Substitutions in a minibinder against a PqqD family protein

The target was a PqqD family protein from Bacteroidales.

Target sequence: MRKRQGFVLRSVCGEQFLIAEGEENIDFGNLVSMNESSVFLWNSIADGQEFTVDTLVDTLLSEYDVPYDKAREDAEDLCNDMLRGGVIVE

Starting binder sequence: NKPPFPEGGSGAPPGLDLSNPKDLRFLRMFIAKLREILETGEWKKHFPSEALARRVFEDSRRELAAAQ

Co-folded model of the target and the binder:
């Protein structure tokens, strides 16, 4: 999986979102709500970096005091959310 | 020493500056989108729960009203 280009994090009313950058007409087709670990993982992926669920699990385990099963569940959920939102590609 | 794993809390980058016309337009369009997805039931594509989507919608409307 790889990040799609042209998305930025924005804060609205205390919540964070990935939103398509630089559009003259904002349609929000790719609006994705992000929690703290999702923001951390998104920022940990370099532009053009190939990643998998295992890549994200290793990142979570290196940065957080979290059990493997919880880290894997959250990494899988994030990948599914980002694929559904169209902000990453296979 | 690692921090504890967050459970859905949010840290925020800088918010909207509603004295900026671009940010004000963004907020109006954002509210319109949230209204649409709540009315059509499409919140699942964008949010982990309907409750969060509704809260963000209501808070965004309140912020816009305070700026006008």

All structures and binding effects described here were computed, and none was measured.

The first variant was P3R+P48K. Binder P3 lay against target Y64 and made a backbone hydrogen bond with target D65, while P48 only grazed target S33. The predicted interface was better than that of the starting design, and this variant became the current lead. R3 kept those contacts and added hydrogen bonds and a salt bridge to target E63, while K48 paired with target D81. Both put positive charge beside an acidic side chain, which probably helped, though their shares could not be separated.

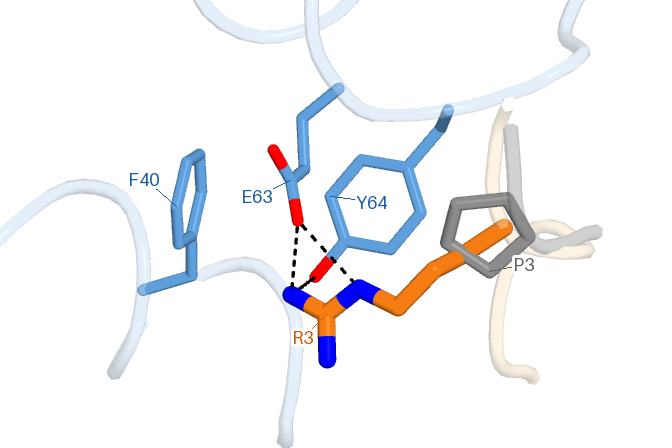
P3R beside target F40, E63 and Y64, with the old side chain gray, the new one orange and target residues blue. Each close-up shows one of several predicted models, with close polar atoms joined by dashes; some don't hold up in repeat predictions, and the text doesn't count them.

In S10A+K33M+L34F, the main residue replaced was K33, which rested on target D27 and F28 and hydrogen-bonded to the D27 backbone. S10 and L34 only brushed target E36 and L31, respectively. The variant was predicted to bind far less tightly than the current lead. It had no reliable modelled pose, so the cause was unclear.

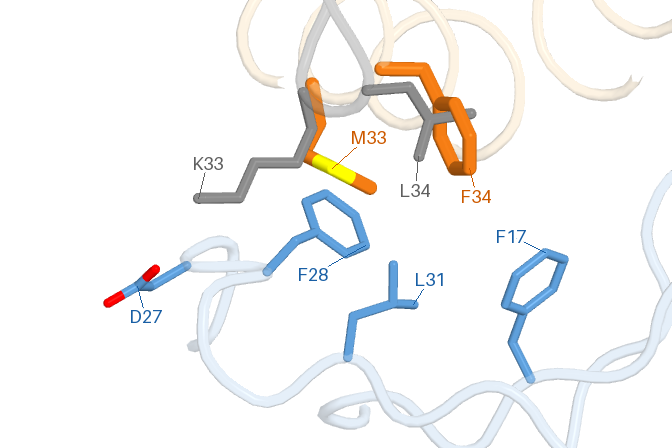
K33M and L34F near target F17, D27, F28 and L31.

F5P+D23E+E42N replaced a phenylalanine that covered target S37, Y64, V66, K70 and D74, an aspartate paired with target R10, and a glutamate with no steady contact. The result was a better predicted binder, which became the current lead. P5 touched only target V66, E23 hardly reached R10, and N42 made no steady contact. These thinner contacts did not explain the gain, although proline may have stiffened the loop.

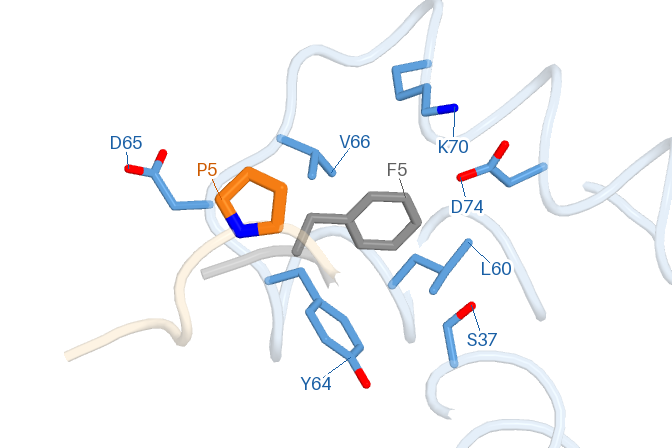
F5P near target S37, Y64, V66, K70 and D74.

L24I altered a residue in the binder's first helix that had no steady hold on the target. The predicted interface was about equal to that of the current lead, which was kept. I24 also stayed clear of the target, as might be expected when similar hydrophobic residues are exchanged away from the interface.

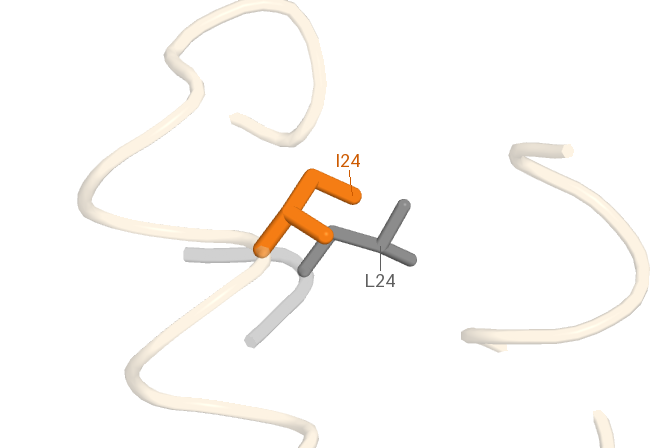
L24I, with no target residue close enough to draw.

F26M+L27F changed two neighbors in that helix. F26 sat against target R10, V12, I19 and F28, and L27 skimmed V12. This variant was predicted to bind less tightly than the current lead. M26 reached only target I26 and F28, while F27 settled on V12. A flexible methionine probably covered this largely hydrophobic patch less well than a ring, though L27F may have contributed.

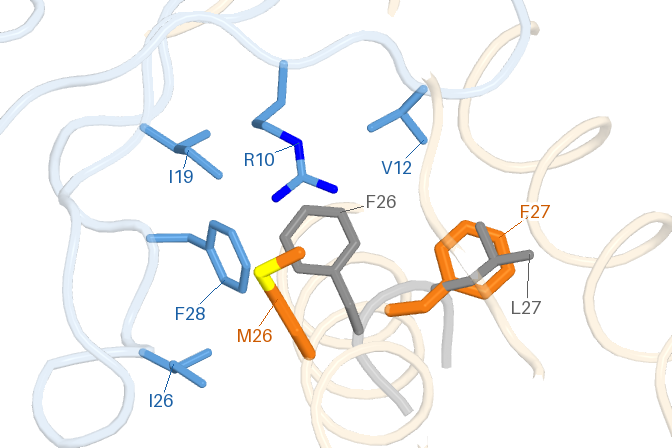
F26M and L27F with target R10, V12, I19, I26 and F28.

Next came P13E+M29E+R61K. Binder P13 touched target S11 and Q16, M29 leaned on target I26, and R61 had no steady partner. Predicted binding was essentially unchanged, and the current lead stayed. E13 still met Q16, E29 only grazed target I26 and F28, and K61 remained free. The lost packing was probably peripheral.

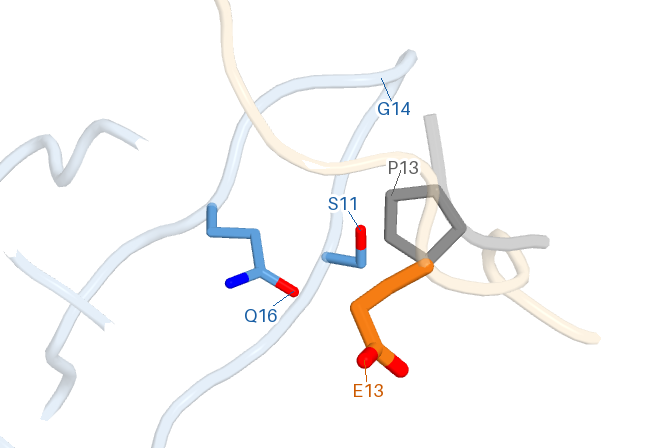
P13E beside target S11, G14 and Q16.

R3Y+S10D+F26E removed an arginine that by now formed salt bridges with target E36 and E63, a serine that brushed target G14, and the ring on target R10, V12, I19 and F28. The predicted interface was worse than that of the current lead. Y3 lay across target S37, L60, Y64 and V66 and hydrogen-bonded to D74, while D10 had no steady contact. E26 paired with target R10 and touched I26. These new contacts apparently did not repay the lost salt bridges and aromatic packing.

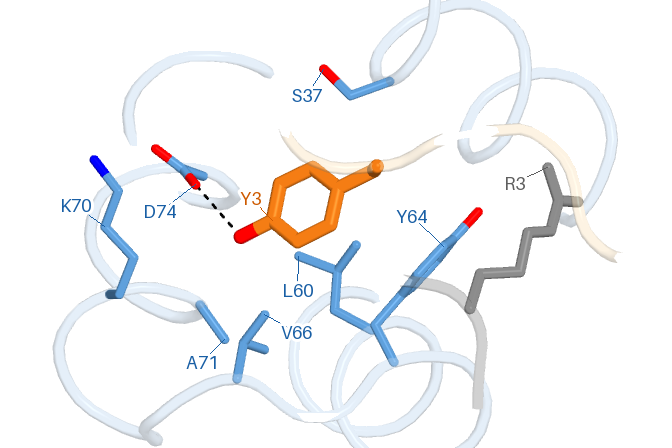
R3Y with target S37, L60, Y64, V66 and D74, the old binder laid onto the new pose.

In K22D+F30R+K33W, the original K22 formed a salt bridge with target E23, F30 nestled among target V12, F17, F28 and L31, and K33 rested on F28. The variant was predicted to bind far less tightly than the current lead. No dependable pose emerged. Putting a charged arginine among four hydrophobic residues was a plausible cause, but so were the charge reversal at position 22 and the bulk at 33.

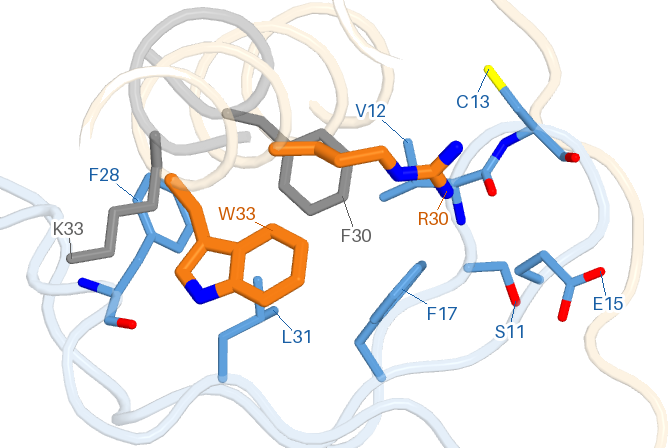
F30R and K33W near target V12, F17, F28 and L31, the variant laid onto the earlier design's pose.

P5H+L16K+F26K replaced the proline on target V66, a leucine that skimmed target R10, S11 and V12, and again the ring of F26. This gave a much worse predicted binder, with no trustworthy pose. Both lysines would have brought positive charge near target R10 and its hydrophobic neighbors, a likely mismatch, although no single substitution could be blamed.

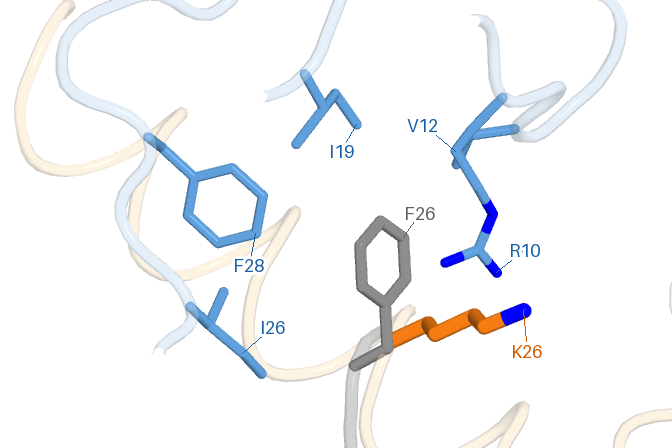
F26K near target R10, V12, I19, I26 and F28, the variant laid onto the earlier design's pose.

A53L enlarged a residue in the binder's second helix that made no steady target contact. The predicted interface was better than that of the current lead, and this variant took its place. L53 had no steady contact either, but binder E23 now paired with target R10, F26 reached target I26, and F47 reached target L31. The effect was probably indirect, with leucine perhaps improving the binder's own packing and settling the residues that did meet the target.

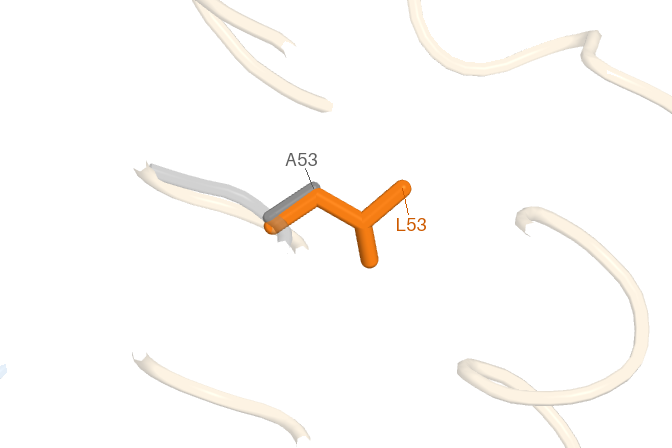
A53L, with no target residue close enough to draw.

E63L changed the binder glutamate that lay against target C13. The variant was predicted to bind about as tightly as the current lead and was not adopted. L63 touched the same cysteine, suggesting that this contact needed only a side chain of moderate length, charged or not.

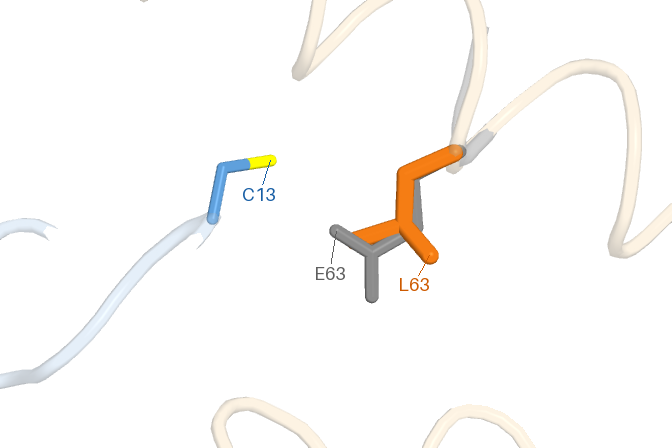
Binder E63L beside target C13.

F47K replaced a loop phenylalanine that rested on target F17, L31 and S33. It made a far worse predicted binder. K47 lost that packing and only grazed target D77. Binder K45 and H46 also lost their hydrogen bonds to the backbone of target G29, L31 and S33, and H46 turned to target R84. Since this was a lone substitution, it strongly suggested that the ring anchored the whole loop.

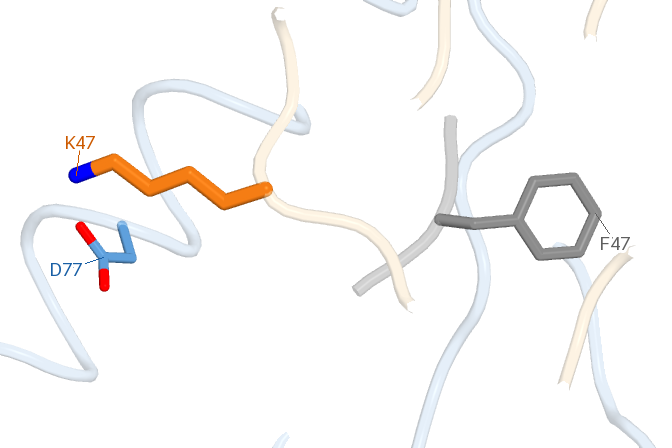
F47K with target D77, the old binder laid onto the new pose.

K2W+P5F+H46L involved two binder loops. K2 hydrogen-bonded to the backbone of target L61 and lay along target E63, Y64 and D65, while P5 touched V66. H46 made hydrogen bonds to the backbone of target L31 and S33. The predicted interface was far worse than that of the current lead. The pose shifted: W2 lay on target Y64 and V66, F5 and L46 made only glancing contacts, and binder R3 lost its salt bridge to target E36. Hydrophobic side chains apparently could not stand in for the polar contacts, though the damage could not be traced to one position.

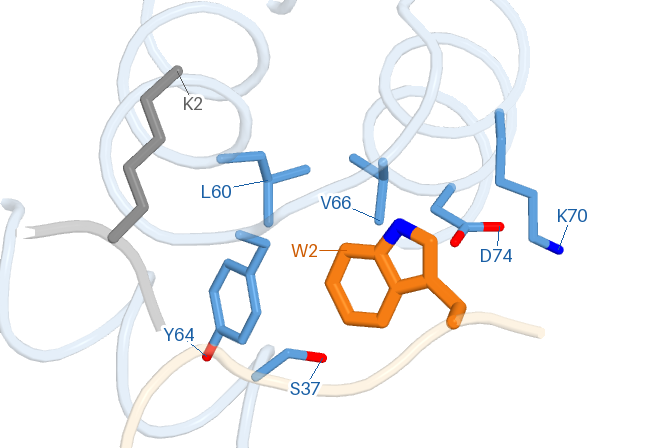
K2W near target S37, L60, Y64 and V66, the old binder laid onto the new pose.

P13E+R61K+E63L recombined earlier substitutions. In the current lead, P13 brushed target S11 and G14, R61 had no steady partner, and binder E63 touched target C13. The variant was predicted to bind about as tightly as the current lead, which stayed. E13 met target Q16, K61 remained free, and L63 kept C13, again suggesting tolerant positions.

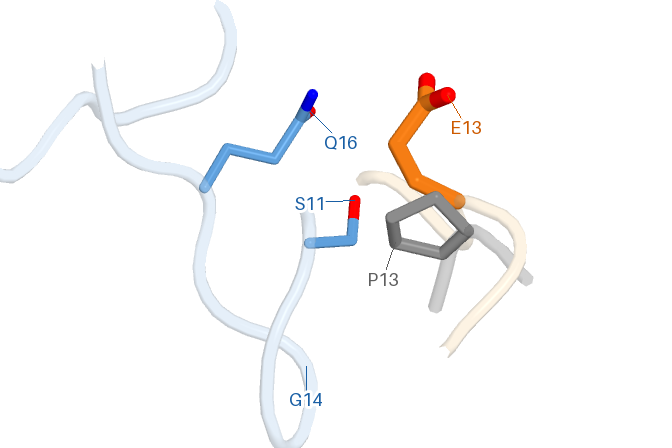
P13E with target S11, G14 and Q16.

E23D shortened the binder side chain that paired with target R10, restoring the starting residue. Predicted binding was about the same, and E23 was retained. D23 formed the same salt bridge, so either acid seemed to serve. This also hinted that D23E had not driven the earlier gain from F5P+D23E+E42N.

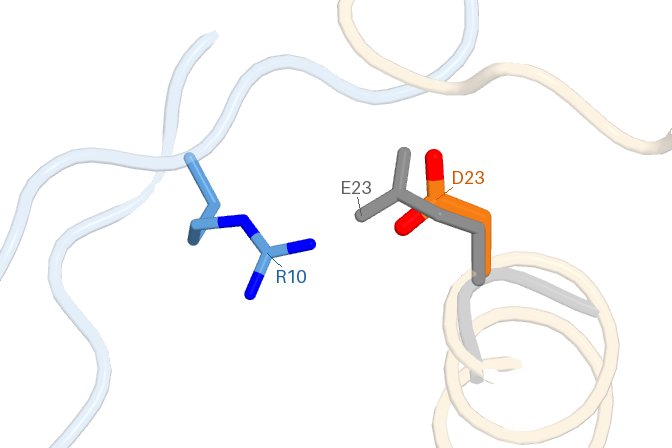
E23D beside target R10.

R3Y+P14N+F26D replaced the arginine paired with target E36 and E63, a proline that grazed target S11, and the ring on target R10, I19, I26 and F28. The predicted interface was far worse than that of the current lead. Y3 again lay over target Y64 and its surroundings, and binder K2 lost its hydrogen bond to target L61. N14 had no steady contact, and D26 touched only target I26. A short acid probably suited the hydrophobic patch poorly, but R3Y was never tested apart from an acid at position 26, so either could have been responsible.

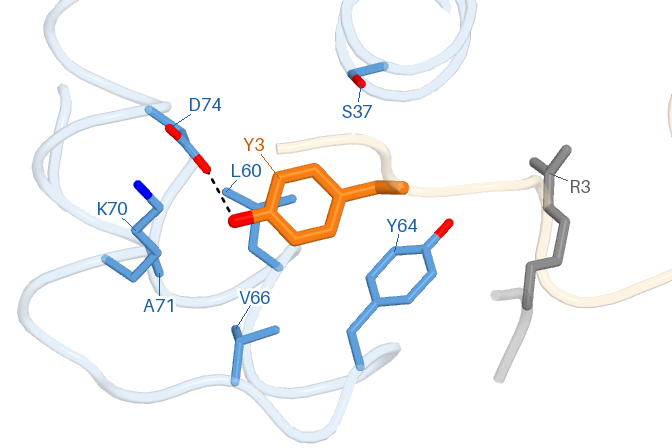
R3Y near target S37, L60, Y64, V66 and D74, the old binder laid onto the new pose.

K45R+K48M changed two lysines, the first hydrogen-bonded to the backbone of target G29 and the second paired with target D81. The variant was predicted to bind less tightly than the current lead. R45 had no steady contact, and M48 only skimmed target F17, L31 and S33. Binder F47 left those same residues for target V32, D81 and G85, suggesting that one or both lysines had helped hold the ring in place.

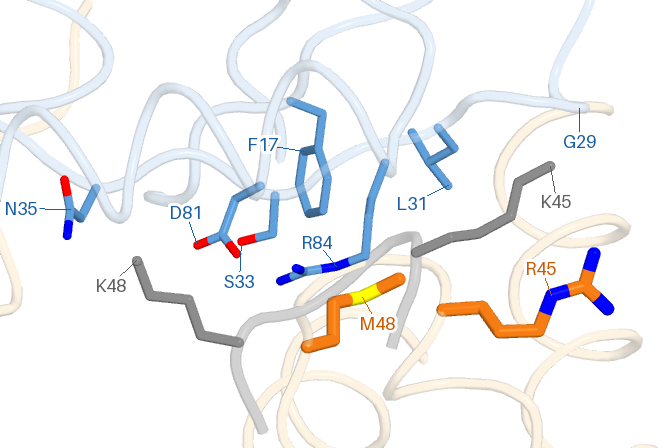
K45R and K48M near target F17, G29, L31, S33 and D81.

G11V+F30V replaced a glycine with no steady contact and the phenylalanine among target V12, F17, F28 and L31. The result was a far worse predicted binder. V11 gained no partner, V30 reached only V12 and F28, and binder E23 lost its salt bridge to target R10. Valine was hydrophobic but probably too small to span the site.

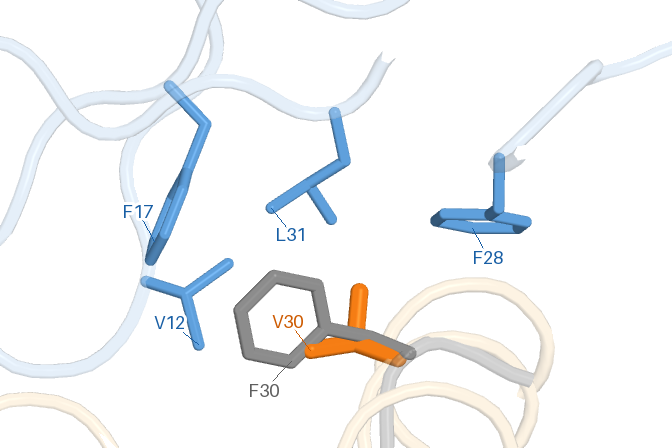
F30V with target V12, F17, F28 and L31.

P13A+F30V paired the same replacement of that ring with a change to the proline that brushed target S11 and G14. The predicted interface was far worse than that of the current lead. A13 had no steady contact, V30 again missed target F17 and L31, and the same salt bridge broke. With a different companion giving the same result, F30V was the likely cause in both variants.

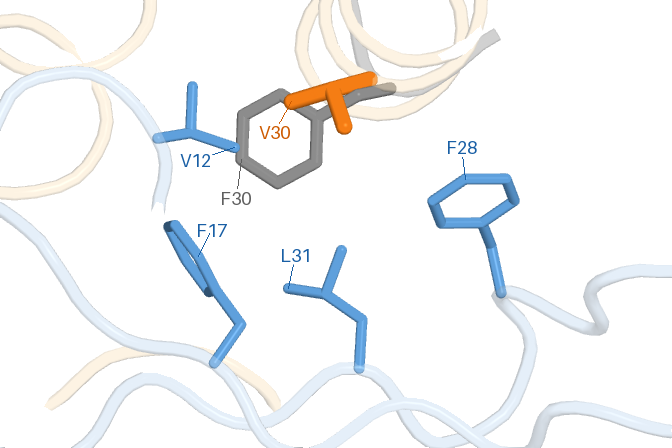
F30V among target V12, F17, F28 and L31.

The best design overall carried P3R+F5P+D23E+E42N+P48K+A53L. It had a confidently modelled interface and was predicted to bind far better than the starting design.

Final binder sequence: NKRPPPEGGSGAPPGLDLSNPKELRFLRMFIAKLREILETGNWKKHFKSEALLRRVFEDSRRELAAAQ

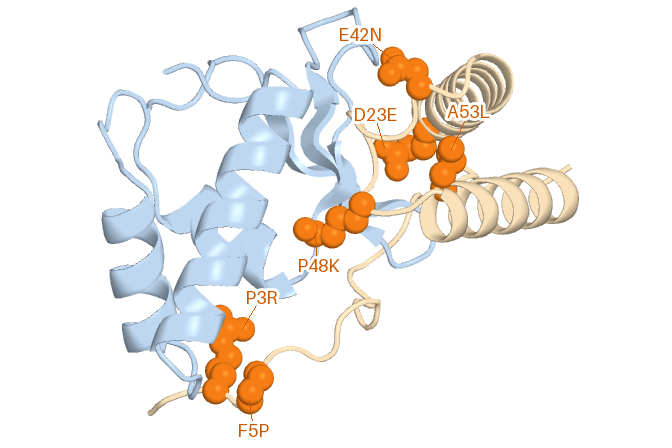
The final complex, with the target pale blue, the binder pale orange and side chains that differ from the start as orange spheres.

For this target, the predictions favored aromatic rings at binder positions 26, 30 and 47, covering the hydrophobic surface of target V12, F17, I19, I26, F28 and L31. The evidence was most direct for F47, strong for F30, and consistent for F26, which was never changed alone. Around these rings, they favored R3 facing target E36 and E63, K48 facing target D81, and either acid at position 23 facing target R10. They also favored keeping K2, K45 and H46, which hydrogen-bonded to the target backbone, and leucine at position 53, probably as internal support. Binder positions 13, 24, 61 and 63 tolerated the conservative or peripheral changes that left predicted binding level. The changes to avoid were charged or smaller side chains in place of the three rings, and trading the loops' polar contacts for hydrophobic bulk.